A phenylalanine on a β-strand is the landmark of this site on the acyl-CoA thioesterase of Balneatrix alpica, here paired with an 86-residue minibinder. All structures and outcomes below are model predictions, plausible but untested by experiment.

Target sequence: MPRLRLTLPTLPFHSLIRVQIQDINYGNHLSNGALLNLLHELRVRWLSAGGFSEMDLGGCGMILADVAIQFRAEAFYADELEGSLGVSELDQHGCVLQYRLRRCQDQQEVALAQSSILAFDYQSRGKAPLPPAFAAYCRQFKTD

Starting binder: SYKITININPDTGKIRPDLELRRKLQEKYGHVQIAAIAQDGEFLILILVNGKEFEFPADEEEYVDEDGEEWIAVSAEVTPEDLENQ

Here is the predicted structure of the unmutated complex.
């Protein structure tokens, strides 16, 4: 077996997500687009738990600069997935989020993902400094 | 053609996309909006905001960065024609 380690460390934020019928393509499994929507849902839940939203980080909004995914296994209708999220990097303008979706039944990793978030002022349509309250929230969820 | 890449650290699971190429594609082809770049086995998949997906055979190359960390670069060749026919 290769010695490659393909699992993330424990990510501190958790939420349970059920795969719905609208998430399924032919082949009867979670579509790639639906998986993106589940990652989006997990991110929104994490923000909401801290009193934030994608439009309001406490003085500005945010944008996604990128999303990268490694698909590991399929998920199926009515699966319960444990979604996990953590902050791997944080600077004065944004942060990097790590995500994991894992089937509750057998603990199979469905996907690993990462996204970059930038604080964004929708009025000026430009980069903004990360609000201090949000930065403090991110530090509570740092993975290293 | 363009090369798209994601870099995966096999010890930590960190994934870093090549943002320079994504930016160049969006500047030249502003109608193409990339939602995500994904690895699925031996393929890279571009997932667009409109829901379209493009699958490319990928090459993997292991390398060690300047700090001694191991990475796997997963890359594929993409042509402008691949993206214009969405």
């Amino acid at each position: 077996m290769p010695r490659l380690r393909l699992t993330l460390p424990t990510l501190p934020f958790h939420s349970l997500i059920r795969v719905q019928i609208q998430d399924i393509n032919y082949g009867n499994h979670l579509s790639n687009g639906a998986l993106l929507n589940l990652l989006h849902e997990l991110r929104v839940r994490w923000l909401s738990a801290g009193g934030f939203s994608e439009m309001d980080l406490g003085g500005c909004g945010m944008i996604l600069a990128d999303v990268a995914i490694q698909f590991r296994a399929e998920a199926f209708y009515a699966d319960e997935l444990e979604g996990s999220l953590g902050v791997s990097e944080l600077d004065q303008h944004g942060c990097v989020l790590q995500y994991r979706l894992r089937r509750c039944q057998d603990q199979q990793e469905v996907a690993l993902a990462q996204s970059s978030i930038l604080a964004f002022d929708y009025q000026s349509r430009g980069k903004a400094p990360l609000p201090p309250a949000f930065a403090a929230y991110c530090r509570q969820f740092k993975t290293d | 053609s363009y090369k798209i890449t994601i870099n995966i650290n096999p010890d930590t699971g960190k994934i870093r996309p090549d943002l320079e190429l994504r930016r160049k594609l969006q500047e030249k082809y502003g109608h193409v909006q990339i939602a995500a770049i994904a690895q699925d086995g031996e393929f890279l998949i571009l997932i667009l905001v409109n829901g379209k997906e493009f699958e490319f055979p990928a090459d993997e190359e292991e390398y060690v960065d300047e700090d001694g960390e191991e990475w796997i670069a997963v890359s594929a060749e993409v042509t402008p024609e691949d993206l214009e026919n969405q």

The binder's third strand pairs with target Val67, Ile69 and Phe71, while its second lies against target Ala68 and Gln114. Every replacement is made in the binder and compared with the working design, the best so far.

The mutant p.Ile15Val/p.Ile47Val is far less likely to bind, by the model. Binder Ile15, on the second strand, rests on target Ala68 and Ile69, and Ile47, on the fourth, on target Leu36. Valine shortens each by one carbon, perhaps loosening both patches, but no reliable pose emerges to confirm this.

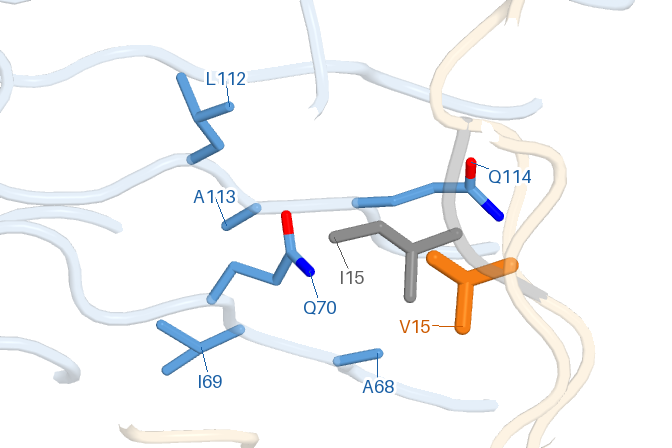
Replacement p.Ile15Val near target Ala68, Ile69 and Gln114, with the old side chain gray, the new one orange and target residues blue. Dashes in these pictures mark polar contacts in a single prediction; the discussion ignores those that don't recur across predictions.

For p.Lys14Leu/p.Ile15Tyr, the predicted effect is negative. Leu14 settles against target Leu8, Gln98 and Gln114, improving on the lysine's glancing contact. Tyr15 hydrogen-bonds to target Asp66 but leaves Ile69, suggesting that the ring fits this nonpolar spot poorly.

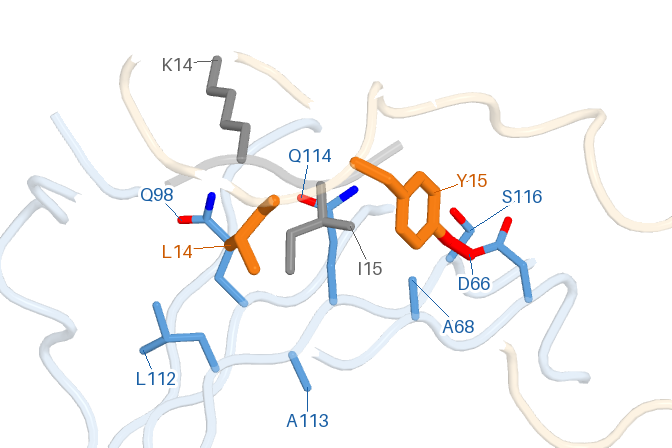
Replacements p.Lys14Leu/p.Ile15Tyr near target Asp66, Ala68, Gln98 and Gln114.

The replacement p.Asp40Gln is predicted to be harmless but no help. Both side chains lean on target Phe71 from the binder's third strand, so charge seems unimportant here. The starting binder remains the working design.

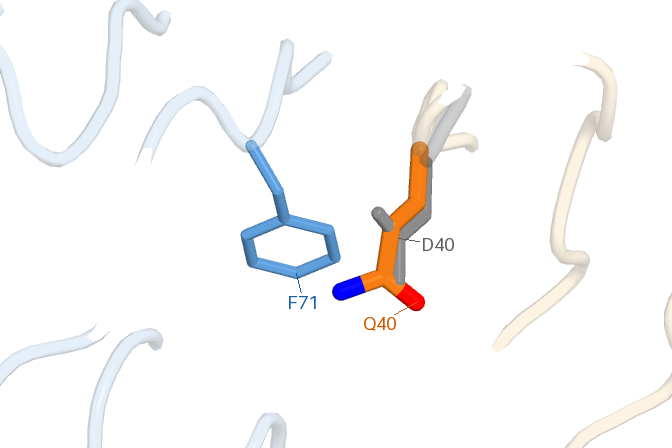
Replacement p.Asp40Gln beside target Phe71.

With p.Lys14Arg/p.Leu19Lys comes a better predicted binder, which becomes the working design. Arg14 lies against target Ser88 and Gln98 and forms a salt bridge with Asp144, plausibly thanks to its long reach and broad guanidinium group. Lys19, in the first helix, gives up leucine's contact with target Asp66 and finds no steady partner. Elsewhere, binder Thr12 gains a backbone hydrogen bond to target Arg100. The contacts point to arginine, though neither replacement is tried alone.

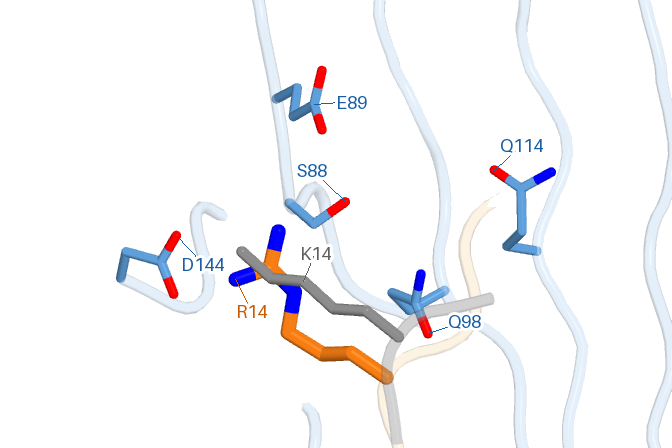
Replacement p.Lys14Arg among target Ser88, Glu89, Gln98 and Asp144.

The predicted effect of p.Pro17Ile is positive, and it is carried forward. In the loop after the binder's second strand, proline touches target Asp66 and Gln114, whereas isoleucine covers Asp66 and Ala68. A branched hydrocarbon may fit better over alanine's methyl group, and losing the proline ring also frees the backbone.

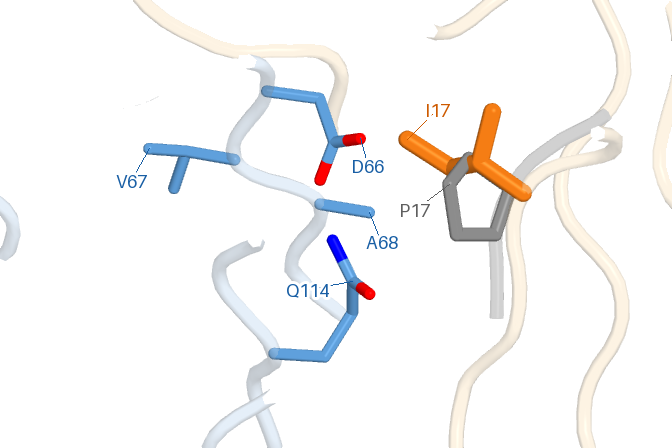
Replacement p.Pro17Ile near target Asp66, Ala68 and Gln114.

The mutant p.Ile17Phe/p.Glu60Ile is a poorer predicted binder. Phe17 keeps the same target partners, but Ile60, on the sixth strand, only grazes target Pro2, against which glutamate rests. The binder shifts, losing backbone hydrogen bonds to target Gln98 and Arg100. Either the bulkier ring or the lost glutamate could be responsible.

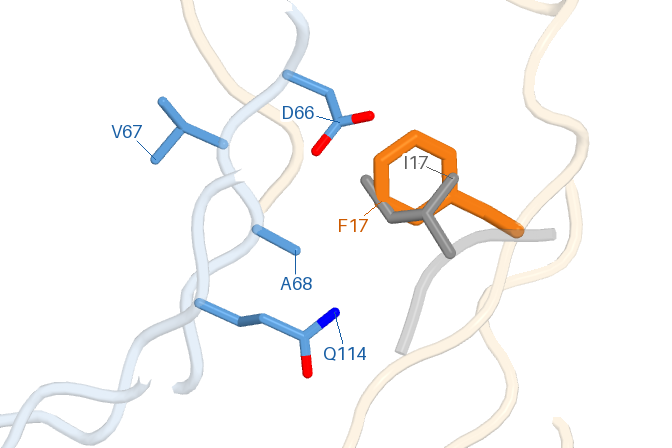
Replacement p.Ile17Phe near target Asp66 and Ala68.

By the model, p.Ile6Val/p.Asp11Tyr is much less likely to bind. Ile6, on the binder's first strand, brushes target Ala68 and Ile69, and Asp11, in the following loop, brushes target Arg5, Leu8 and Pro9. The mutant has no dependable pose, and such light contacts do not explain so large a loss.

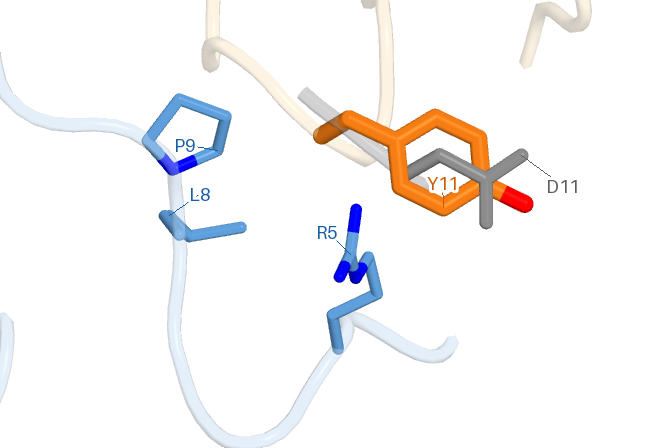
Replacement p.Asp11Tyr overlaid near target Arg5, Leu8 and Pro9.

The pair p.Asp11Glu/p.Ile15Asn is predicted to be very harmful. Glu11 stays peripheral, skimming target Leu6 and Thr7. Ile15 by now nestles among target Ala68, Ile69, Leu112, Ala113 and Gln114; asparagine packs only against Ala68, and the backbone hydrogen bond moves from Gln98 to Gln114. A polar amide probably cannot stand in for hydrocarbon in this largely nonpolar hollow.

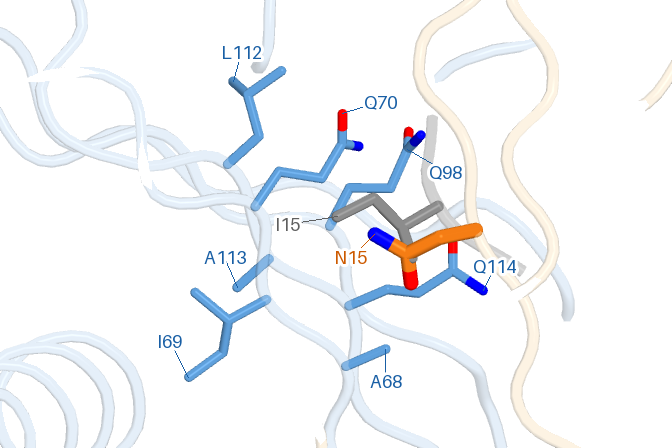
Replacement p.Ile15Asn near target Ala68, Ile69, Leu112 and Gln114.

Combining p.Ile15Leu/p.Arg22Tyr is predicted to be helpful, and both enter the working design. Leu15 releases target Ala68 but holds the rest of the hollow and the backbone bond to Gln98. In the first helix, Tyr22 gives up arginine's salt bridge with target Asp66 and hydrogen bond to Ser116, instead lying on Asp66 and bonding to the Val67 backbone. Binder Lys19 now forms a salt bridge with target Glu89. The gain cannot be assigned to either replacement alone.

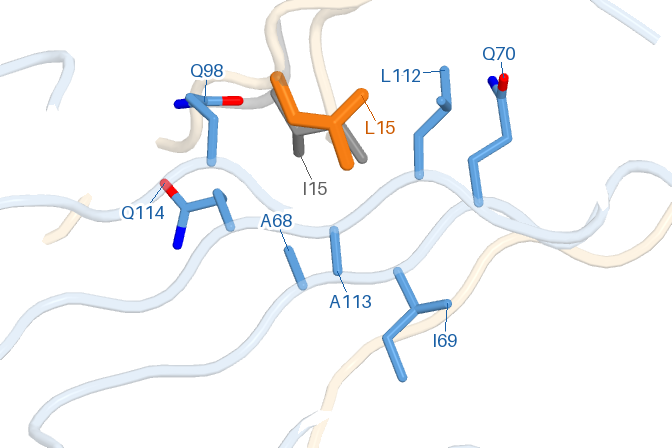
Replacement p.Ile15Leu near target Ile69, Gln98, Leu112 and Ala113.

On its own, p.Glu53Pro has a strongly negative predicted effect. Glu53, on the binder's fifth strand, rests against and hydrogen-bonds to target Asn32. Proline touches Gly33 instead, and the binder docks differently. Its ring cannot make that side-chain bond and may also distort the strand.

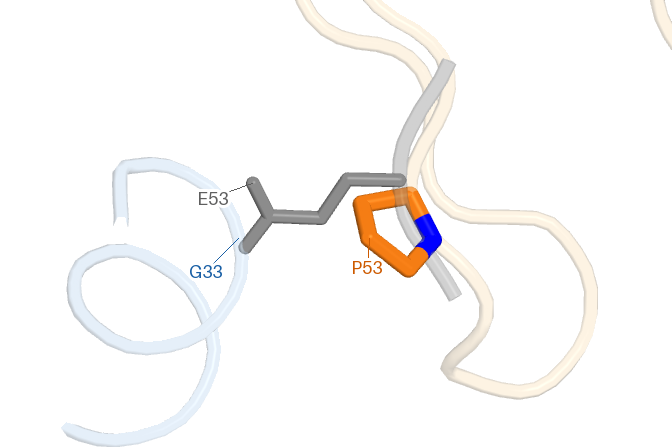
Replacement p.Glu53Pro overlaid near target Gly33.

The prediction is essentially unchanged by p.Arg16Met/p.Ile72Val, which is not adopted. Arg16, on the second strand, now merely grazes target Gln114, and methionine finds no lasting partner. Val72, on the seventh strand, meets target Pro2 as isoleucine does. Contacts from binder Pro10 and Glu70 to target Arg3 disappear at no evident cost.

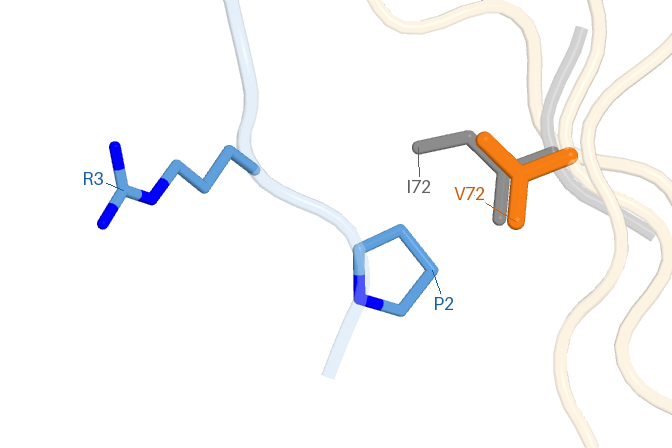
Replacement p.Ile72Val beside target Pro2 and Arg3.

The model finds p.Tyr22Glu/p.Ala35Leu less likely to bind. Glu22 loses tyrosine's hold on target Asp66 and Val67, only brushing Ala65, and its negative charge may be unwelcome near the aspartate. Leu35, on the third strand, stays as marginal to target Leu36 and Val67 as alanine, making position 22 the likelier cause.

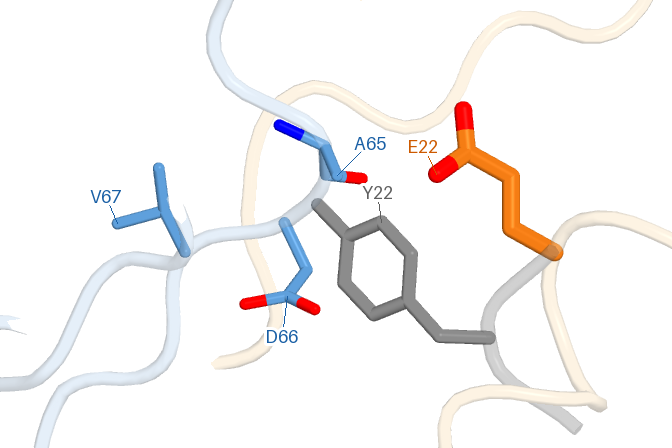
Replacement p.Tyr22Glu near target Ala65, Asp66 and Val67.

The mutant p.Ile17Pro/p.Gln39Glu is a much poorer predicted binder. It adopts another pose, with the restored proline on target Ala65 rather than Asp66. Binder Gln39 pairs its backbone with target Ile69 and Phe71 and hydrogen-bonds to Gln70; glutamate simply rests on Phe71. Trading a neutral amide for a charge may upset the pairing, though proline, already the weaker option at 17, may share the blame.

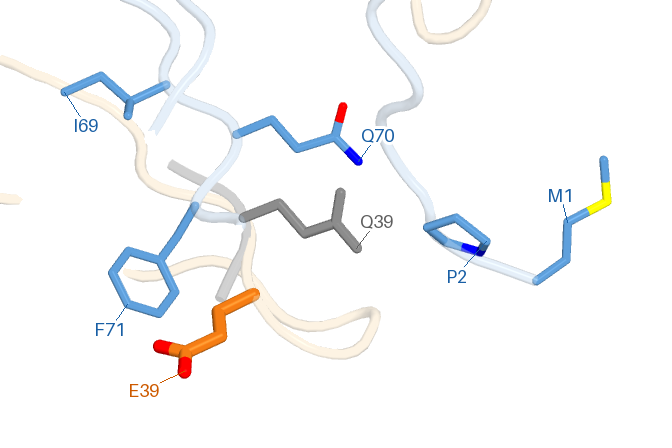
Replacement p.Gln39Glu near target Ile69, Gln70 and Phe71.

Introducing p.Thr12Asp/p.Ala35Val is predicted to be neutral, leaving the working design as it is. Asp12, in the binder's loop, adds contact with target Pro9 and keeps the backbone bond to Arg100, which needs no particular side chain. Val35 remains on the fringe of target Leu36 and Val67.

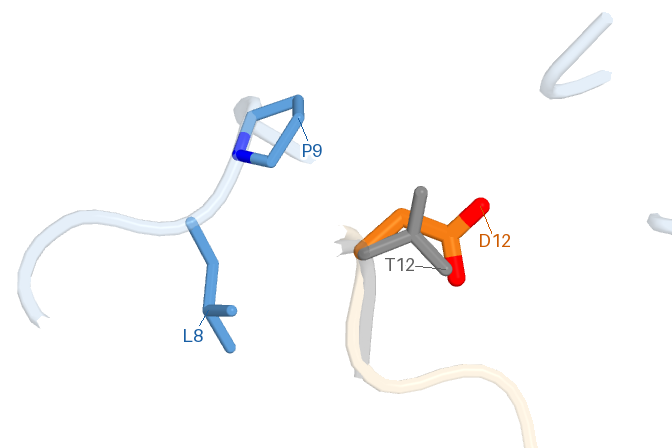
Replacement p.Thr12Asp near target Leu8 and Pro9.

A large negative effect is predicted for p.Ile6Ala/p.Ile37Arg. Ala6 loses isoleucine's contact with target Ala68. Binder Ile37 also covers Ala68 and pairs its backbone with target Val67 and Ile69; arginine instead reaches Phe71 and forms a salt bridge with Glu74 as the binder shifts. The new charge pair apparently cannot repay the lost packing and strand pairing.

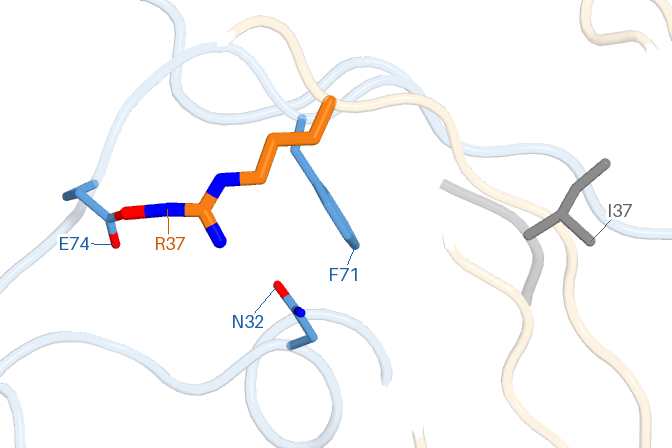
Replacement p.Ile37Arg overlaid near target Asn32, Phe71 and Glu74.

The replacements p.Arg14Lys/p.Glu70Met make binding far less likely in the model. Arg14 bridges target Glu89 and Asp144, whereas lysine, in an altered pose, scarcely reaches Glu89 and Gln114. Met70, on the binder's seventh strand, forfeits the salt bridge to target Arg3. That bridge has vanished harmlessly before, so the missing arginine probably matters more, despite lysine's equal charge.

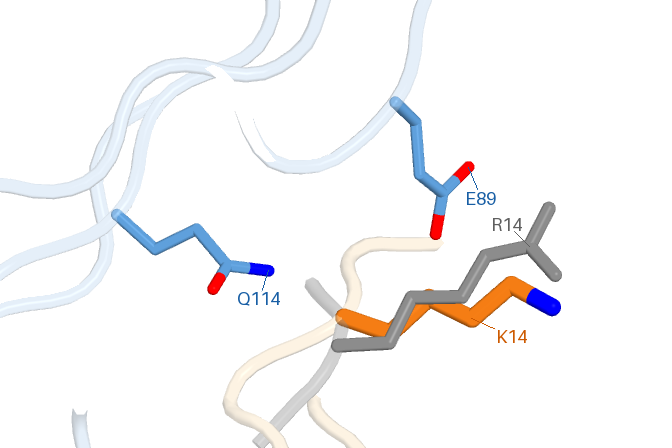
Replacement p.Arg14Lys overlaid near target Glu89 and Gln114.

For p.Ile37Leu/p.Glu60Tyr, the predicted harm is severe. The binder moves to a different pose, where Leu37 touches target Asn32 and Ile69 without the backbone pairing. Tyr60 loses glutamate's contact with target Pro2 and its hydrogen bond to the Met1 backbone. Isoleucine's β-branching may help hold the strand in shape, but the two effects cannot be separated.

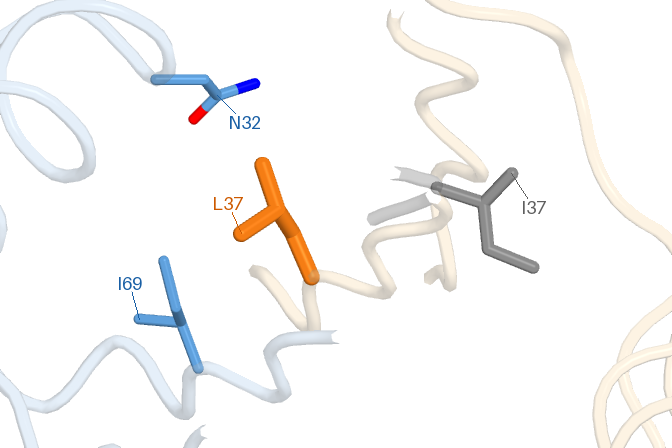
Replacement p.Ile37Leu overlaid near target Asn32 and Ile69.

The best design overall carries p.Lys14Arg/p.Ile15Leu/p.Pro17Ile/p.Leu19Lys/p.Arg22Tyr. It is a far better predicted binder than the start, and its interface is modelled with confidence.

Final binder: SYKITININPDTGRLRIDKELYRKLQEKYGHVQIAAIAQDGEFLILILVNGKEFEFPADEEEYVDEDGEEWIAVSAEVTPEDLENQ

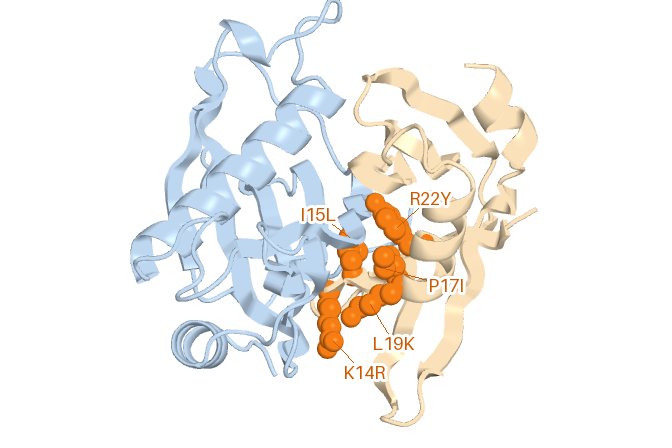
The final complex, with the target pale blue, the binder pale orange and side chains that differ from the start as orange spheres.

The predictions favor a binder that pairs a strand with target Val67, Ile69 and Phe71, keeping Ile37 and Gln39 on that strand and Ile6 nearby over target Ala68. They favor leucine or isoleucine at binder position 15 for the hollow by target Ile69 and Leu112, and arginine at 14 for target Glu89 and Asp144, which Lys19 helps to engage at Glu89. Isoleucine at 17 and tyrosine at 22 cover target Asp66, while binder Glu53 bonds to target Asn32 and Glu60 to the target's N-terminus.

Binder positions 12, 16, 40 and 72 tolerate the replacements tried, as 35 does valine. The predictions argue against proline at 17 or 53, the only harmful choices isolated by single replacements. More tentatively, they disfavor smaller, polar or aromatic residues at 15, lysine at 14, an acid at 22 or 39, a shorter side chain at 6, and the departures tried from Ile37 and Glu60.